Researcher: The site poses a mixed chemical problem. It is a strand surface lined with polar side chains, with an exposed tryptophan among them, and beside it a loop that offers mostly backbone and an arginine that brings positive charge. A binder has to cover the flat aromatic part and still satisfy the polar groups around it. The target is the iron donor protein CyaY from Alphaproteobacteria, a bacterial relative of frataxin, and the binder is a 90-residue miniprotein.

Target, CyaY: MHISKRAEIEINKIFDWCEENDFDDVDIHGQELVLNNAKGTYQINYHGVTQQIWVSTPVTGAHHFEYMDGDWVSTRDKDKRLWALIEDELSL

Starting binder: NNNELSNEEDELEELLLILAIEESIDWVKGMVSAKGTEEAVEERLEDLREIHDEYKKHAEPFDNEYIKELLEEFKELIKKVKEQLEELKQ

Predicted structure:
């Protein structure tokens, strides 16, 4: 499976998770998800040239994730995973 | 022949660099209007400076005016993120 398709699937899963958890200001356009809440603006994009998912949050800033061995792993911290960041920052 | 293949590889590399810078410009435009904590904006700024330096390095072999225009636009957007940080610091 192409990495771009894996990324699209993952971003759609994040969108579905947001809807299941009643986030009411979330939009998805192609390979970009934008969410706004009381903390600020979250951006989640697939960047095709690097083949990475890039995340910007109002709490911790910029993160880059690459696909490795079935998971999206931070390029700067091998212990940091995409879903851990999402759940940690969007959990109440 | 060999020169023909090398020219095609250089043209592809140049195109990929253009696309990468354009994707990054769209990315940072979202950041300029995005709220965040001082710590988050500092991290965004450091990330963007690193990305800009990398693009500038990869652009050196091409001497391409469009790439230079894209890098200048990216740099101007980075300045807006820096202004956001300075406003947060008061």
């Amino acid at each position: 499976m192409h990495i771009s398709k894996r990324a699209e699937i993952e971003i759609n899963k994040i969108f579905d998770w947001c809807e299941e958890n009643d986030f009411d200001d979330v939009d998805i356009h192609g390979q970009e998800l934008v969410l706004n809440n009381a903390k600020g603006t979250y951006q989640i994009n697939y960047h095709g040239v690097t083949q990475q998912i890039w995340v910007s949050t109002p709490v911790t800033g910029a993160h880059h994730f690459e696909y490795m061995d079935g998971d999206w792993v931070s390029t700067r911290d091998k212990d940091k995973r995409l879903w851990a960041l999402i759940e940690d920052e969007l959990s109440l | 022949n060999n020169n023909e293949l090398s020219n095609e590889e250089d043209e592809l590399e140049e195109l990929l660099l253009i696309l990468a810078i354009e994707e990054s410009i769209d990315w940072v435009k979202g950041m300029v209007s995005a709220k965040g904590t001082e710590e988050a904006v500092e991290e965004r700024l450091e990330d963007l400076r690193e990305i800009h330096d990398e693009y500038k390095k990869h652009a050196e072999p091409f001497d391409n005016e469009y790439i230079k225009e894209l890098l200048e636009e990216f740099k101007e957007l980075i300045k807006k993120v820096k202004e956001q940080l300075e406003e947060l610091k008061q």

How does the starting binder meet that surface?

Modeller: With two helices and the loop between them. Keep in mind that the structures and the verdicts on binding are all computed, and no experiment stands behind them. In the model, binder Trp27 on the first helix lies across target Gln43, Asn45, His47, Trp54, Val55 and Ser56. Nearby, binder Glu23 reaches the backbone of target Gly48. In the loop, binder Thr37 pairs with target Pro58 backbone to backbone. On the second helix, binder Arg44 hydrogen-bonds to target Ser56 and the backbone of Thr57, while binder Glu43, Asp47 and Glu50 all form salt bridges with target Arg76.

Researcher: Take a design with two mutations, isoleucine in place of Leu16 and glutamate in place of Asp47. Is it an upgrade over the running best for binding?

Modeller: No, it's predicted to be a large downgrade, so the starting binder remains the running best. Leu16, on the first helix, only grazes target Val49. Asp47, on the second, does much more: it packs against target Ala62, His64 and Arg76, hydrogen-bonds to His64 and pairs with the charge of Arg76. With both mutations the model finds no reliable pose. Glutamate keeps the negative charge but is longer, which may not suit this spot, though the pair can't be separated here.

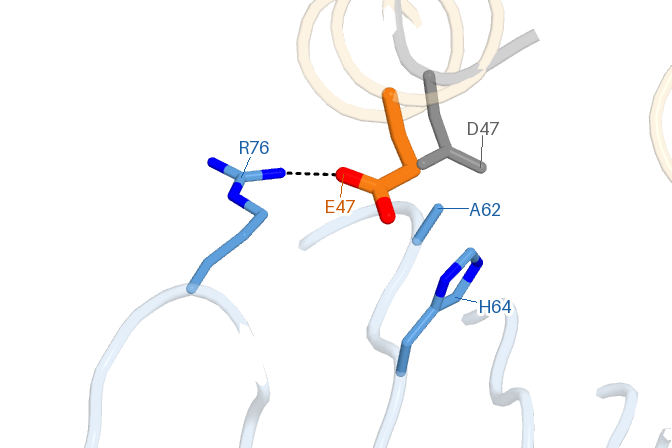
Glutamate in place of binder Asp47, with the old side chain in gray, the new one in orange and target residues Ala62, His64 and Arg76 in blue. Each close-up shows one of several predicted models, with close polar atoms joined by dashes; the text counts only contacts that most of the models share.

Researcher: Next, glycine in place of Ala40, near the start of the second helix. Would the binder hold onto the target more firmly with it?

Modeller: Yes, much more firmly, by prediction, and this design becomes the running best. Ala40 packs on target Pro58, Val59 and Thr60. Gly40 gives up that packing and instead forms a backbone-to-backbone hydrogen bond with Val59. Probably the missing methyl group leaves room for it. Other contacts shift too: binder Arg44 now also bonds to the backbone of target Thr41, while binder Glu43 loses its salt bridge with Arg76. The gain comes despite that lost charge pair.

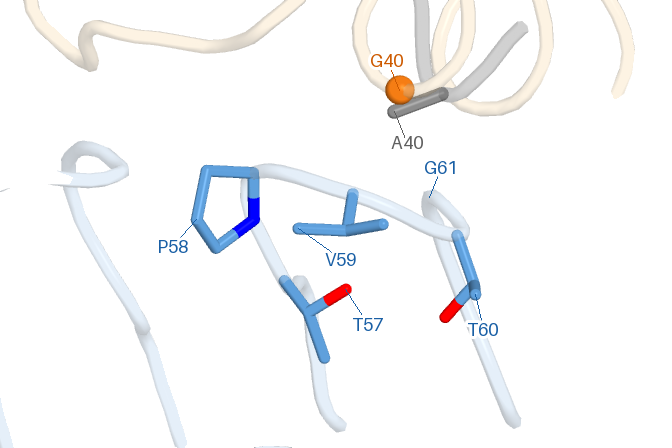
Glycine in place of binder Ala40, beside target residues Thr57, Pro58, Val59, Thr60 and Gly61.

Researcher: Now phenylalanine in place of Trp27 together with isoleucine in place of Arg44. Does the pair cost us anything in binding to the target?

Modeller: Yes, a great deal of binding is predicted to be lost, and the glycine design stays the running best. Trp27 covers target Gln43, Asn45, Trp54, Val55 and Ser56, and its backbone bonds to Gln43. Arg44 hydrogen-bonds to Ser56 and to the backbone of Thr41 and Thr57, and packs on Gly61. The altered binder has no dependable placement on the target. Isoleucine can't make arginine's hydrogen bonds, which is a likely part of the trouble, but this design doesn't say how much each mutation contributes.

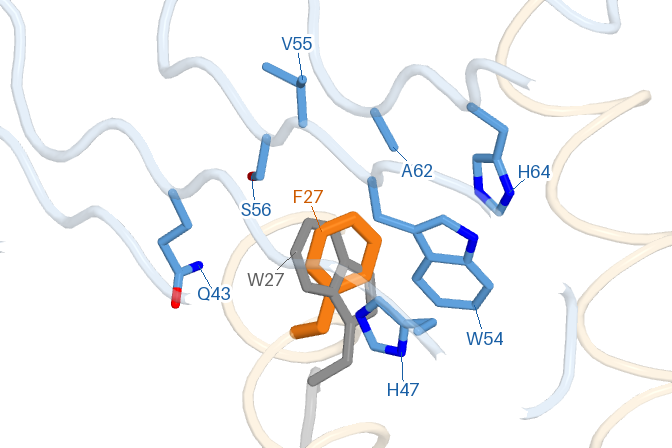
Phenylalanine in place of binder Trp27, near target residues Gln43, His47, Trp54, Val55, Ser56, Ala62 and His64.

Researcher: Evaluate the effect on affinity of threonine in place of Ser24, on the first helix, with alanine in place of Glu39, at the start of the second.

Modeller: Predicted affinity increases, a plain gain rather than a dramatic one, and this design is the new running best. Ser24 has only slight contact with target His47 and Trp54. Thr24 hydrogen-bonds to His47 and packs on Trp54. Threonine keeps serine's hydroxyl and adds a methyl group, which fits a spot between a polar residue and an aromatic one. At position 39, both glutamate and alanine make only light contact with target Val59. The contacts point toward threonine, but the two mutations arrive together, so the credit stays shared.

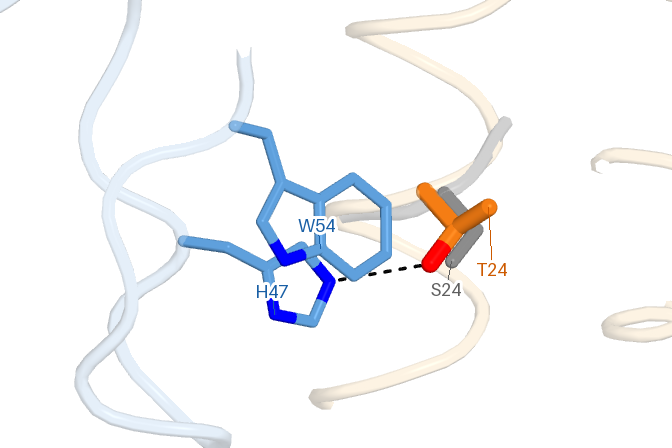
Threonine in place of binder Ser24, next to target residues His47 and Trp54.

Researcher: Consider valine in place of Met31 and valine in place of Arg44. Is this an upgrade over the running best for binding?

Modeller: No, the prediction is a large downgrade, and the running best is unchanged. Met31, late in the first helix, contributes a hydrogen bond from its backbone to target Gln43. Arg44 holds the backbone of Thr41 and Thr57 as well as Ser56. With both valines, the model can't place the binder with confidence. Losing arginine's polar, charged group is a plausible cause, but a design with only one of these mutations would be needed to tell.

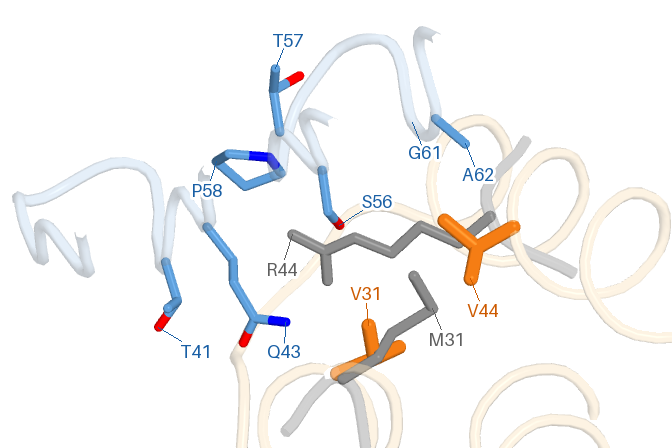
Valine in place of binder Arg44 and of binder Met31, with target residues Thr41, Gln43, Ser56, Thr57, Pro58, Gly61 and Ala62.

Researcher: Suppose the design carries lysine in place of Leu19 and phenylalanine in place of Trp27. Does the binder hold on more firmly?

Modeller: No, less firmly, by prediction. The loss is plain but not extreme, and the running best stays. Leu19 and Lys19 both just brush target Val49. Phe27 keeps everything listed for Trp27: packing on Gln43, Asn45, Trp54, Val55 and Ser56, and the backbone bond to Gln43. Binder Thr37 even gains packing on Pro58. So the contacts don't explain the loss. Phenylalanine's smaller ring may simply fill the space less well.

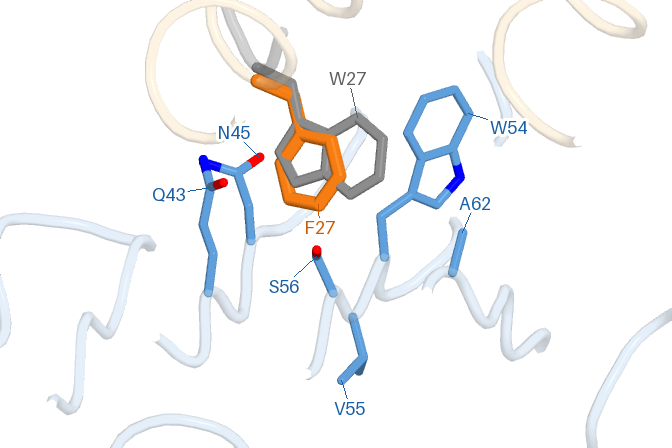
Phenylalanine in place of binder Trp27, facing target residues Gln43, Asn45, Trp54, Val55, Ser56 and Ala62.

Researcher: What about aspartate in place of Trp27, with asparagine in place of Glu43? Does that cost us anything in binding?

Modeller: Yes, a large loss of binding is predicted, and the running best carries on as it was. Asp27 hydrogen-bonds to target Asn45 and His47, but the broad packing on Trp54 and its neighbors is gone, along with the backbone bond to Gln43. Asn43 packs on Thr60 and Gly61, where Glu43 touches Thr60 alone. A small charged side chain probably can't replace an aromatic surface against Trp54, although asparagine's share in the result is unknown.

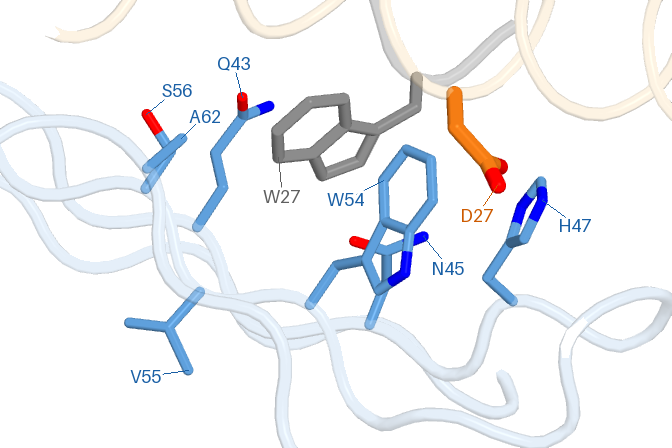
Aspartate in place of binder Trp27, with target residues Gln43, Asn45, His47, Trp54, Val55, Ser56 and Ala62.

Researcher: Turn to the loop between the helices. Evaluate the effect of leucine in place of Gly36 on affinity.

Modeller: Affinity decreases sharply in the prediction, and the running best holds its place. Gly36 sits lightly against target Lys39 and Pro58. With leucine there, no trustworthy pose emerges. This is a single mutation, so the effect belongs to it. The likely reason is size: glycine has no side chain, and leucine puts a bulky one into a tight loop contact.

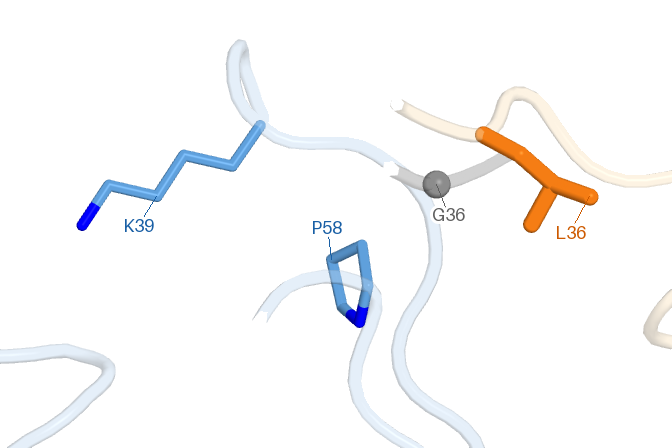
Leucine in place of binder Gly36, near target residues Lys39 and Pro58.

Researcher: Let's isolate one from before: phenylalanine in place of Trp27, alone. Is it an upgrade over the running best?

Modeller: No, it's a large downgrade by prediction, and tryptophan stays in the running best. Again Phe27 retains the listed packing on target Gln43, Asn45, Trp54, Val55 and Ser56, and the backbone bond to Gln43. Binder Met31 even adds packing on Ser56. The contact list therefore can't account for the loss. What can be said is that an aromatic ring alone isn't enough in these predictions; tryptophan's larger surface may matter.

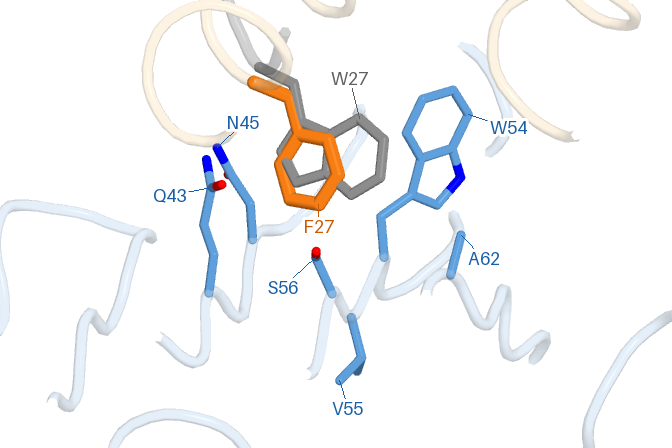
Phenylalanine in place of binder Trp27 as a single mutation, with target residues Gln43, Asn45, Trp54, Val55, Ser56 and Ala62.

Researcher: Now glutamine in place of Lys35 in the loop, and proline in place of Arg44 in the second helix. Would the binder hold the target more firmly?

Modeller: No, far less firmly, as modelled, and the running best remains. Lys35 works through its backbone, which hydrogen-bonds to both the backbone and the side chain of target Thr41. Arg44 supplies its bonds to Thr41, Ser56 and Thr57. In the paired mutant the predicted interface can't be relied on. Proline removes arginine's side-chain bonds and tends to disrupt helices, so it is the likelier culprit, but glutamine isn't cleared.

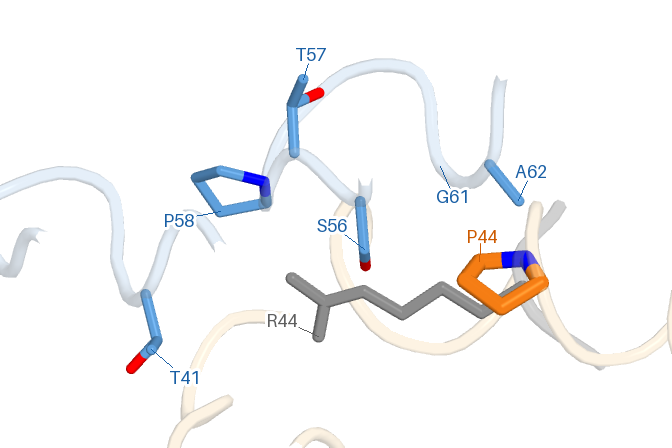
Proline in place of binder Arg44, laid onto the earlier design's pose, with target residues Thr41, Ser56, Thr57, Pro58, Gly61 and Ala62.

Researcher: Does serine in place of Gly30, combined with threonine in place of Tyr55, cost us anything?

Modeller: Yes, a large loss is predicted, so neither mutation is carried forward. Residue 30, on the first helix, makes only marginal contact with target Gln43, as glycine or as serine. Tyr55, on the second helix, lightly touches His47 and Trp54, and Thr55 has no steady contact at all. Binder Lys35 also loses its backbone bond to the side chain of Thr41. These changes look too small for so large a drop. Losing tyrosine's aromatic ring could contribute, but that is only a guess.

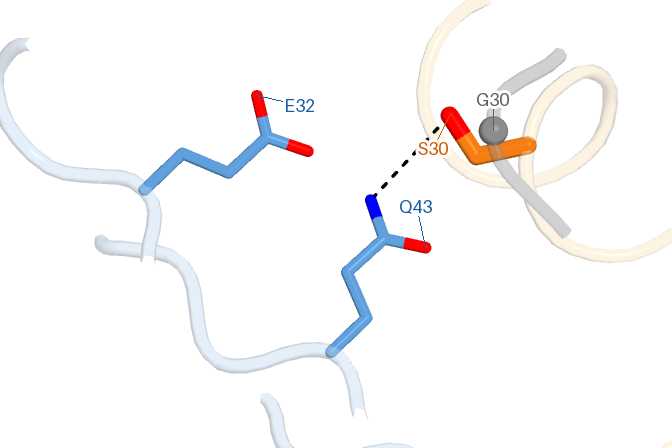
Serine in place of binder Gly30, near target residues Glu32 and Gln43.

Researcher: Another single mutation: valine in place of Arg44. What is its effect on affinity?

Modeller: Affinity is predicted to fall steeply, and arginine stays in the running best. Arg44 bonds to target Ser56 and to the backbone of Thr41 and Thr57, and packs on Gly61. With valine alone, the model loses its confident placement. Valine is short and can't hydrogen-bond through its side chain, which probably explains much of this. It also shows that losing Arg44 is enough to sink a design, whatever valine does at position 31.

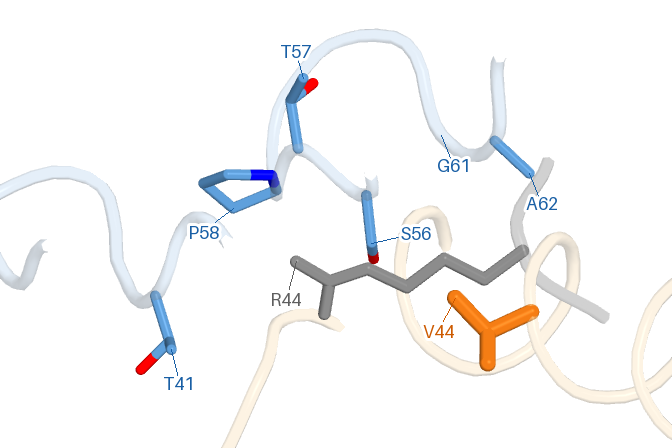
Valine in place of binder Arg44 as a single mutation, with target residues Thr41, Ser56, Thr57, Pro58, Gly61 and Ala62.

Researcher: Take isoleucine in place of Leu19 and aspartate in place of Ala34, the latter in the loop. Is that an upgrade over the running best?

Modeller: No, a large downgrade is predicted, and the running best stands. Ile19 touches target Val49 as faintly as leucine does. Ala34 packs on Thr41; Asp34 packs on Gly40 and Thr41 and hydrogen-bonds to Thr41, both backbone and side chain. Yet binder Lys35 loses its own backbone bonds to Thr41, and binder Glu23 loses its bond to the backbone of Val49. Perhaps the new polar group displaces a better arrangement, but the contacts don't settle it.

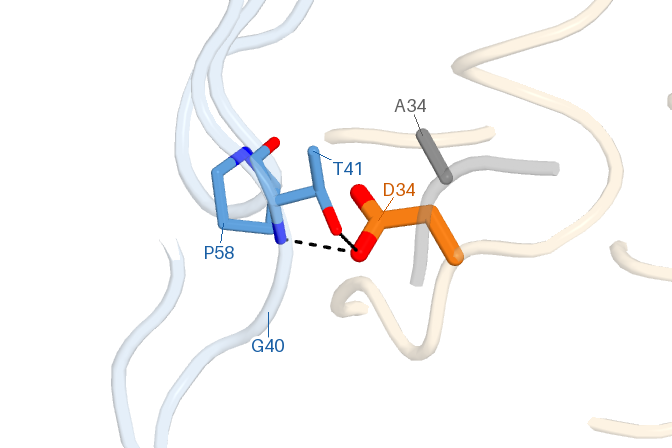
Aspartate in place of binder Ala34, with target residues Gly40, Thr41 and Pro58.

Researcher: Now valine in place of Met31 with serine in place of Glu43. Does the binder hold on more firmly?

Modeller: Yes, more firmly, by a plain margin in the prediction, and this becomes the running best. Val31 keeps the backbone bond to target Gln43 that Met31 makes. Glu43 only packs on Thr60, whereas Ser43 hydrogen-bonds to the backbone of Thr60 and Ala62 and packs on Gly61. A small hydroxyl seems to suit this exposed backbone. Binder Asp47 gives up its packing on His64. The new contacts are at position 43, but valine's part in the gain can't be excluded.

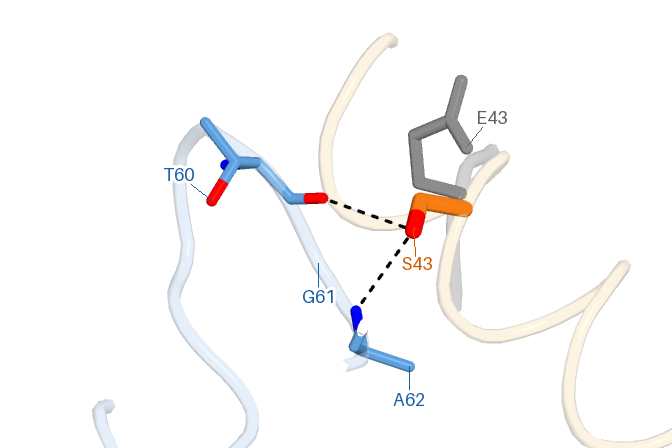
Serine in place of binder Glu43, with target residues Thr60, Gly61 and Ala62.

Researcher: Does serine in place of Lys35 cost us anything in binding?

Modeller: No real cost; predicted binding is about the same, so the running best keeps its lysine. Lys35 packs on target Gly40 and bonds to Thr41 through its backbone. Ser35 loses the packing, keeps those backbone bonds and adds a side-chain hydrogen bond to Thr41. Binder Trp27 loses its backbone bond to Gln43. The gain and the losses may roughly cancel.

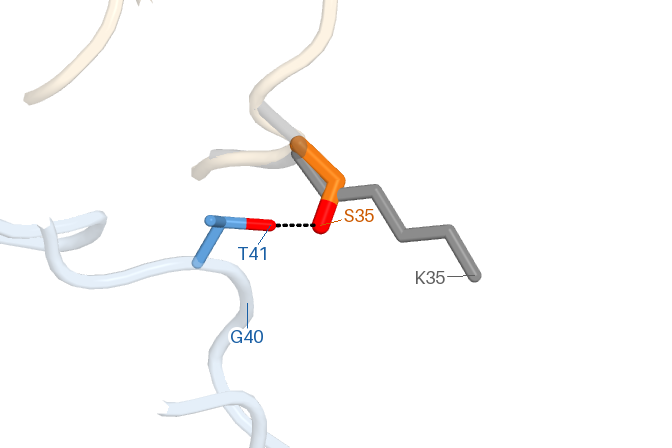
Serine in place of binder Lys35, near target residues Gly40 and Thr41.

Researcher: Evaluate the effect on affinity of valine in place of Lys35 with arginine in place of Ser43.

Modeller: A large decrease in affinity is predicted, and the running best is untouched. Val35 preserves all of lysine's listed contacts with target Gly40 and Thr41. Arg43 packs on Thr60 and Gly61 but loses serine's bonds to the backbone of Thr60 and Ala62, and it brings a positive charge close to target Arg76. Binder Trp27 also loses packing on Gln43, Val55 and Ser56. Repulsion between the two arginines is a reasonable suspect, though the pair isn't separated.

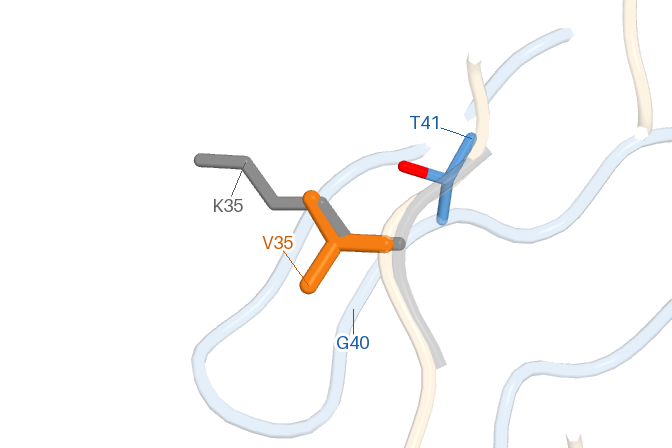
Valine in place of binder Lys35, near target residues Gly40 and Thr41.

Researcher: How about tryptophan in place of Leu19 and aspartate in place of Glu50, on the second helix? Is it an upgrade over the running best?

Modeller: No, it's a sideways move by prediction, and the running best is kept. Trp19 still barely meets target Val49, despite its size. Glu50 has a salt bridge with Arg76, and the shorter Asp50 has no steady contact. Losing that charge pair without a visible penalty suggests it adds little here, unless tryptophan is quietly compensating.

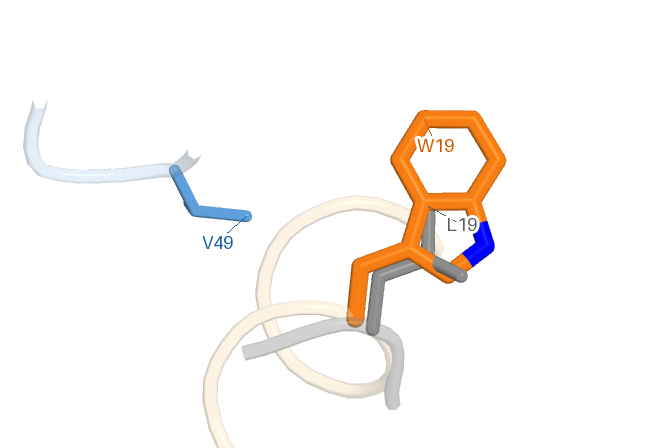
Tryptophan in place of binder Leu19, near target residue Val49.

Researcher: Serine in place of Lys35 again, this time with methionine in place of Gly36. Would the binder hold the target more firmly?

Modeller: No, much less firmly, according to the prediction, and the running best stays. No convincing pose remains, so the backbone bonds to target Thr41 can't be counted on. Serine alone leaves binding about level, so the damage points to methionine, or to the combination. As with leucine at this position, a side chain where glycine has none is probably too bulky beside Lys39 and Pro58.

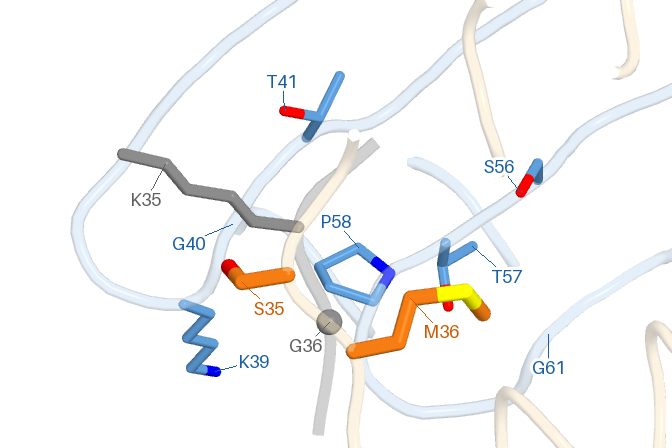
Serine in place of binder Lys35 and methionine in place of binder Gly36, with target residues Lys39, Gly40, Thr41, Ser56, Thr57, Pro58 and Gly61.

Researcher: And asparagine in place of Asp47, by itself? Does it cost us anything?

Modeller: Yes, a large loss of binding is predicted, and aspartate stays. Asp47 packs on target Ala62, hydrogen-bonds to His64 and forms a salt bridge with Arg76. Asparagine is nearly the same size but neutral, and the model no longer commits to a pose. The missing negative charge opposite Arg76 is the likeliest reason.

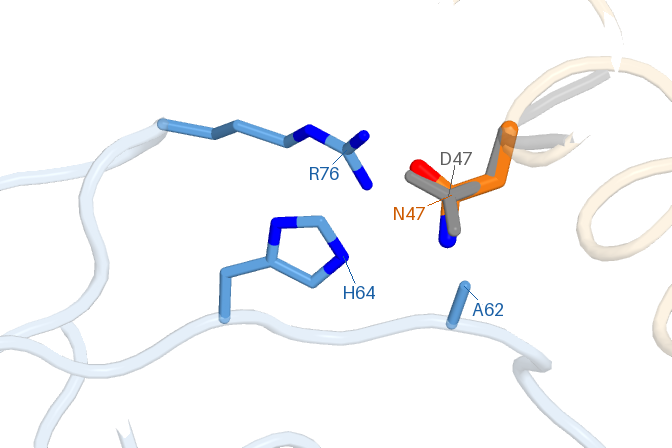
Asparagine in place of binder Asp47, laid onto the earlier design's pose, with target residues Ala62, His64 and Arg76.

Researcher: Which design does that leave as the overall best?

Modeller: The one with threonine at 24, valine at 31, alanine at 39, glycine at 40 and serine at 43. It is predicted to be far better than the starting binder, with a confidently modelled interface.

Final binder: NNNELSNEEDELEELLLILAIEETIDWVKGVVSAKGTEAGVESRLEDLREIHDEYKKHAEPFDNEYIKELLEEFKELIKKVKEQLEELKQ

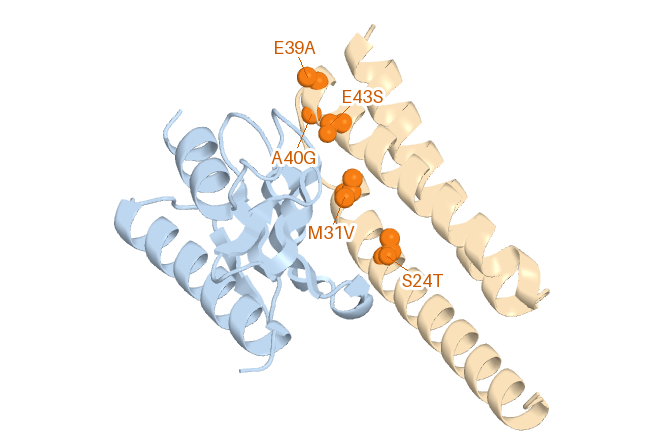
The whole final complex, with the target in pale blue, the binder in pale orange and the side chains that differ from the start as orange spheres.

Researcher: So what does this target want from a binder?

Modeller: The predictions favor a few firm anchors. Position 27 wants tryptophan over the strand residues around target Trp54; phenylalanine loses even with the same listed contacts, and aspartate fails in a pair. Position 44 wants arginine, for target Ser56 and the backbone of Thr41 and Thr57. Valine alone is enough to lose the pose, and isoleucine and proline fail in pairs. Position 47 wants aspartate facing Arg76 and His64. Neutral asparagine fails alone, and longer glutamate fails alongside another mutation.

Near the target's loop, small is better. Glycine at 40 brings a clear gain, and glycine at 36 should stay, since leucine there is ruinous. Serine at 43 and threonine at 24 offer hydroxyls that find partners, though each arrives with a second mutation and shares its credit. Alanine at 34 looks preferable to aspartate, with the same caution.

Some places are forgiving. At 35 the backbone does most of the work, and serine does about as well as lysine. Position 19 sits at the edge, and even tryptophan finds little to hold there. The salt bridge from 50 seems dispensable, at least in the one pair that removes it. Positions 30 and 55 remain unresolved.

What to avoid, then, is taking the charge away at 44 or 47, adding bulk at 36, shrinking the aromatic surface at 27 and, more tentatively, placing a positive charge at 43 near Arg76. New contacts alone are a poor guide: aspartate at 27 and at 34 both gain hydrogen bonds in designs that are predicted to bind far worse.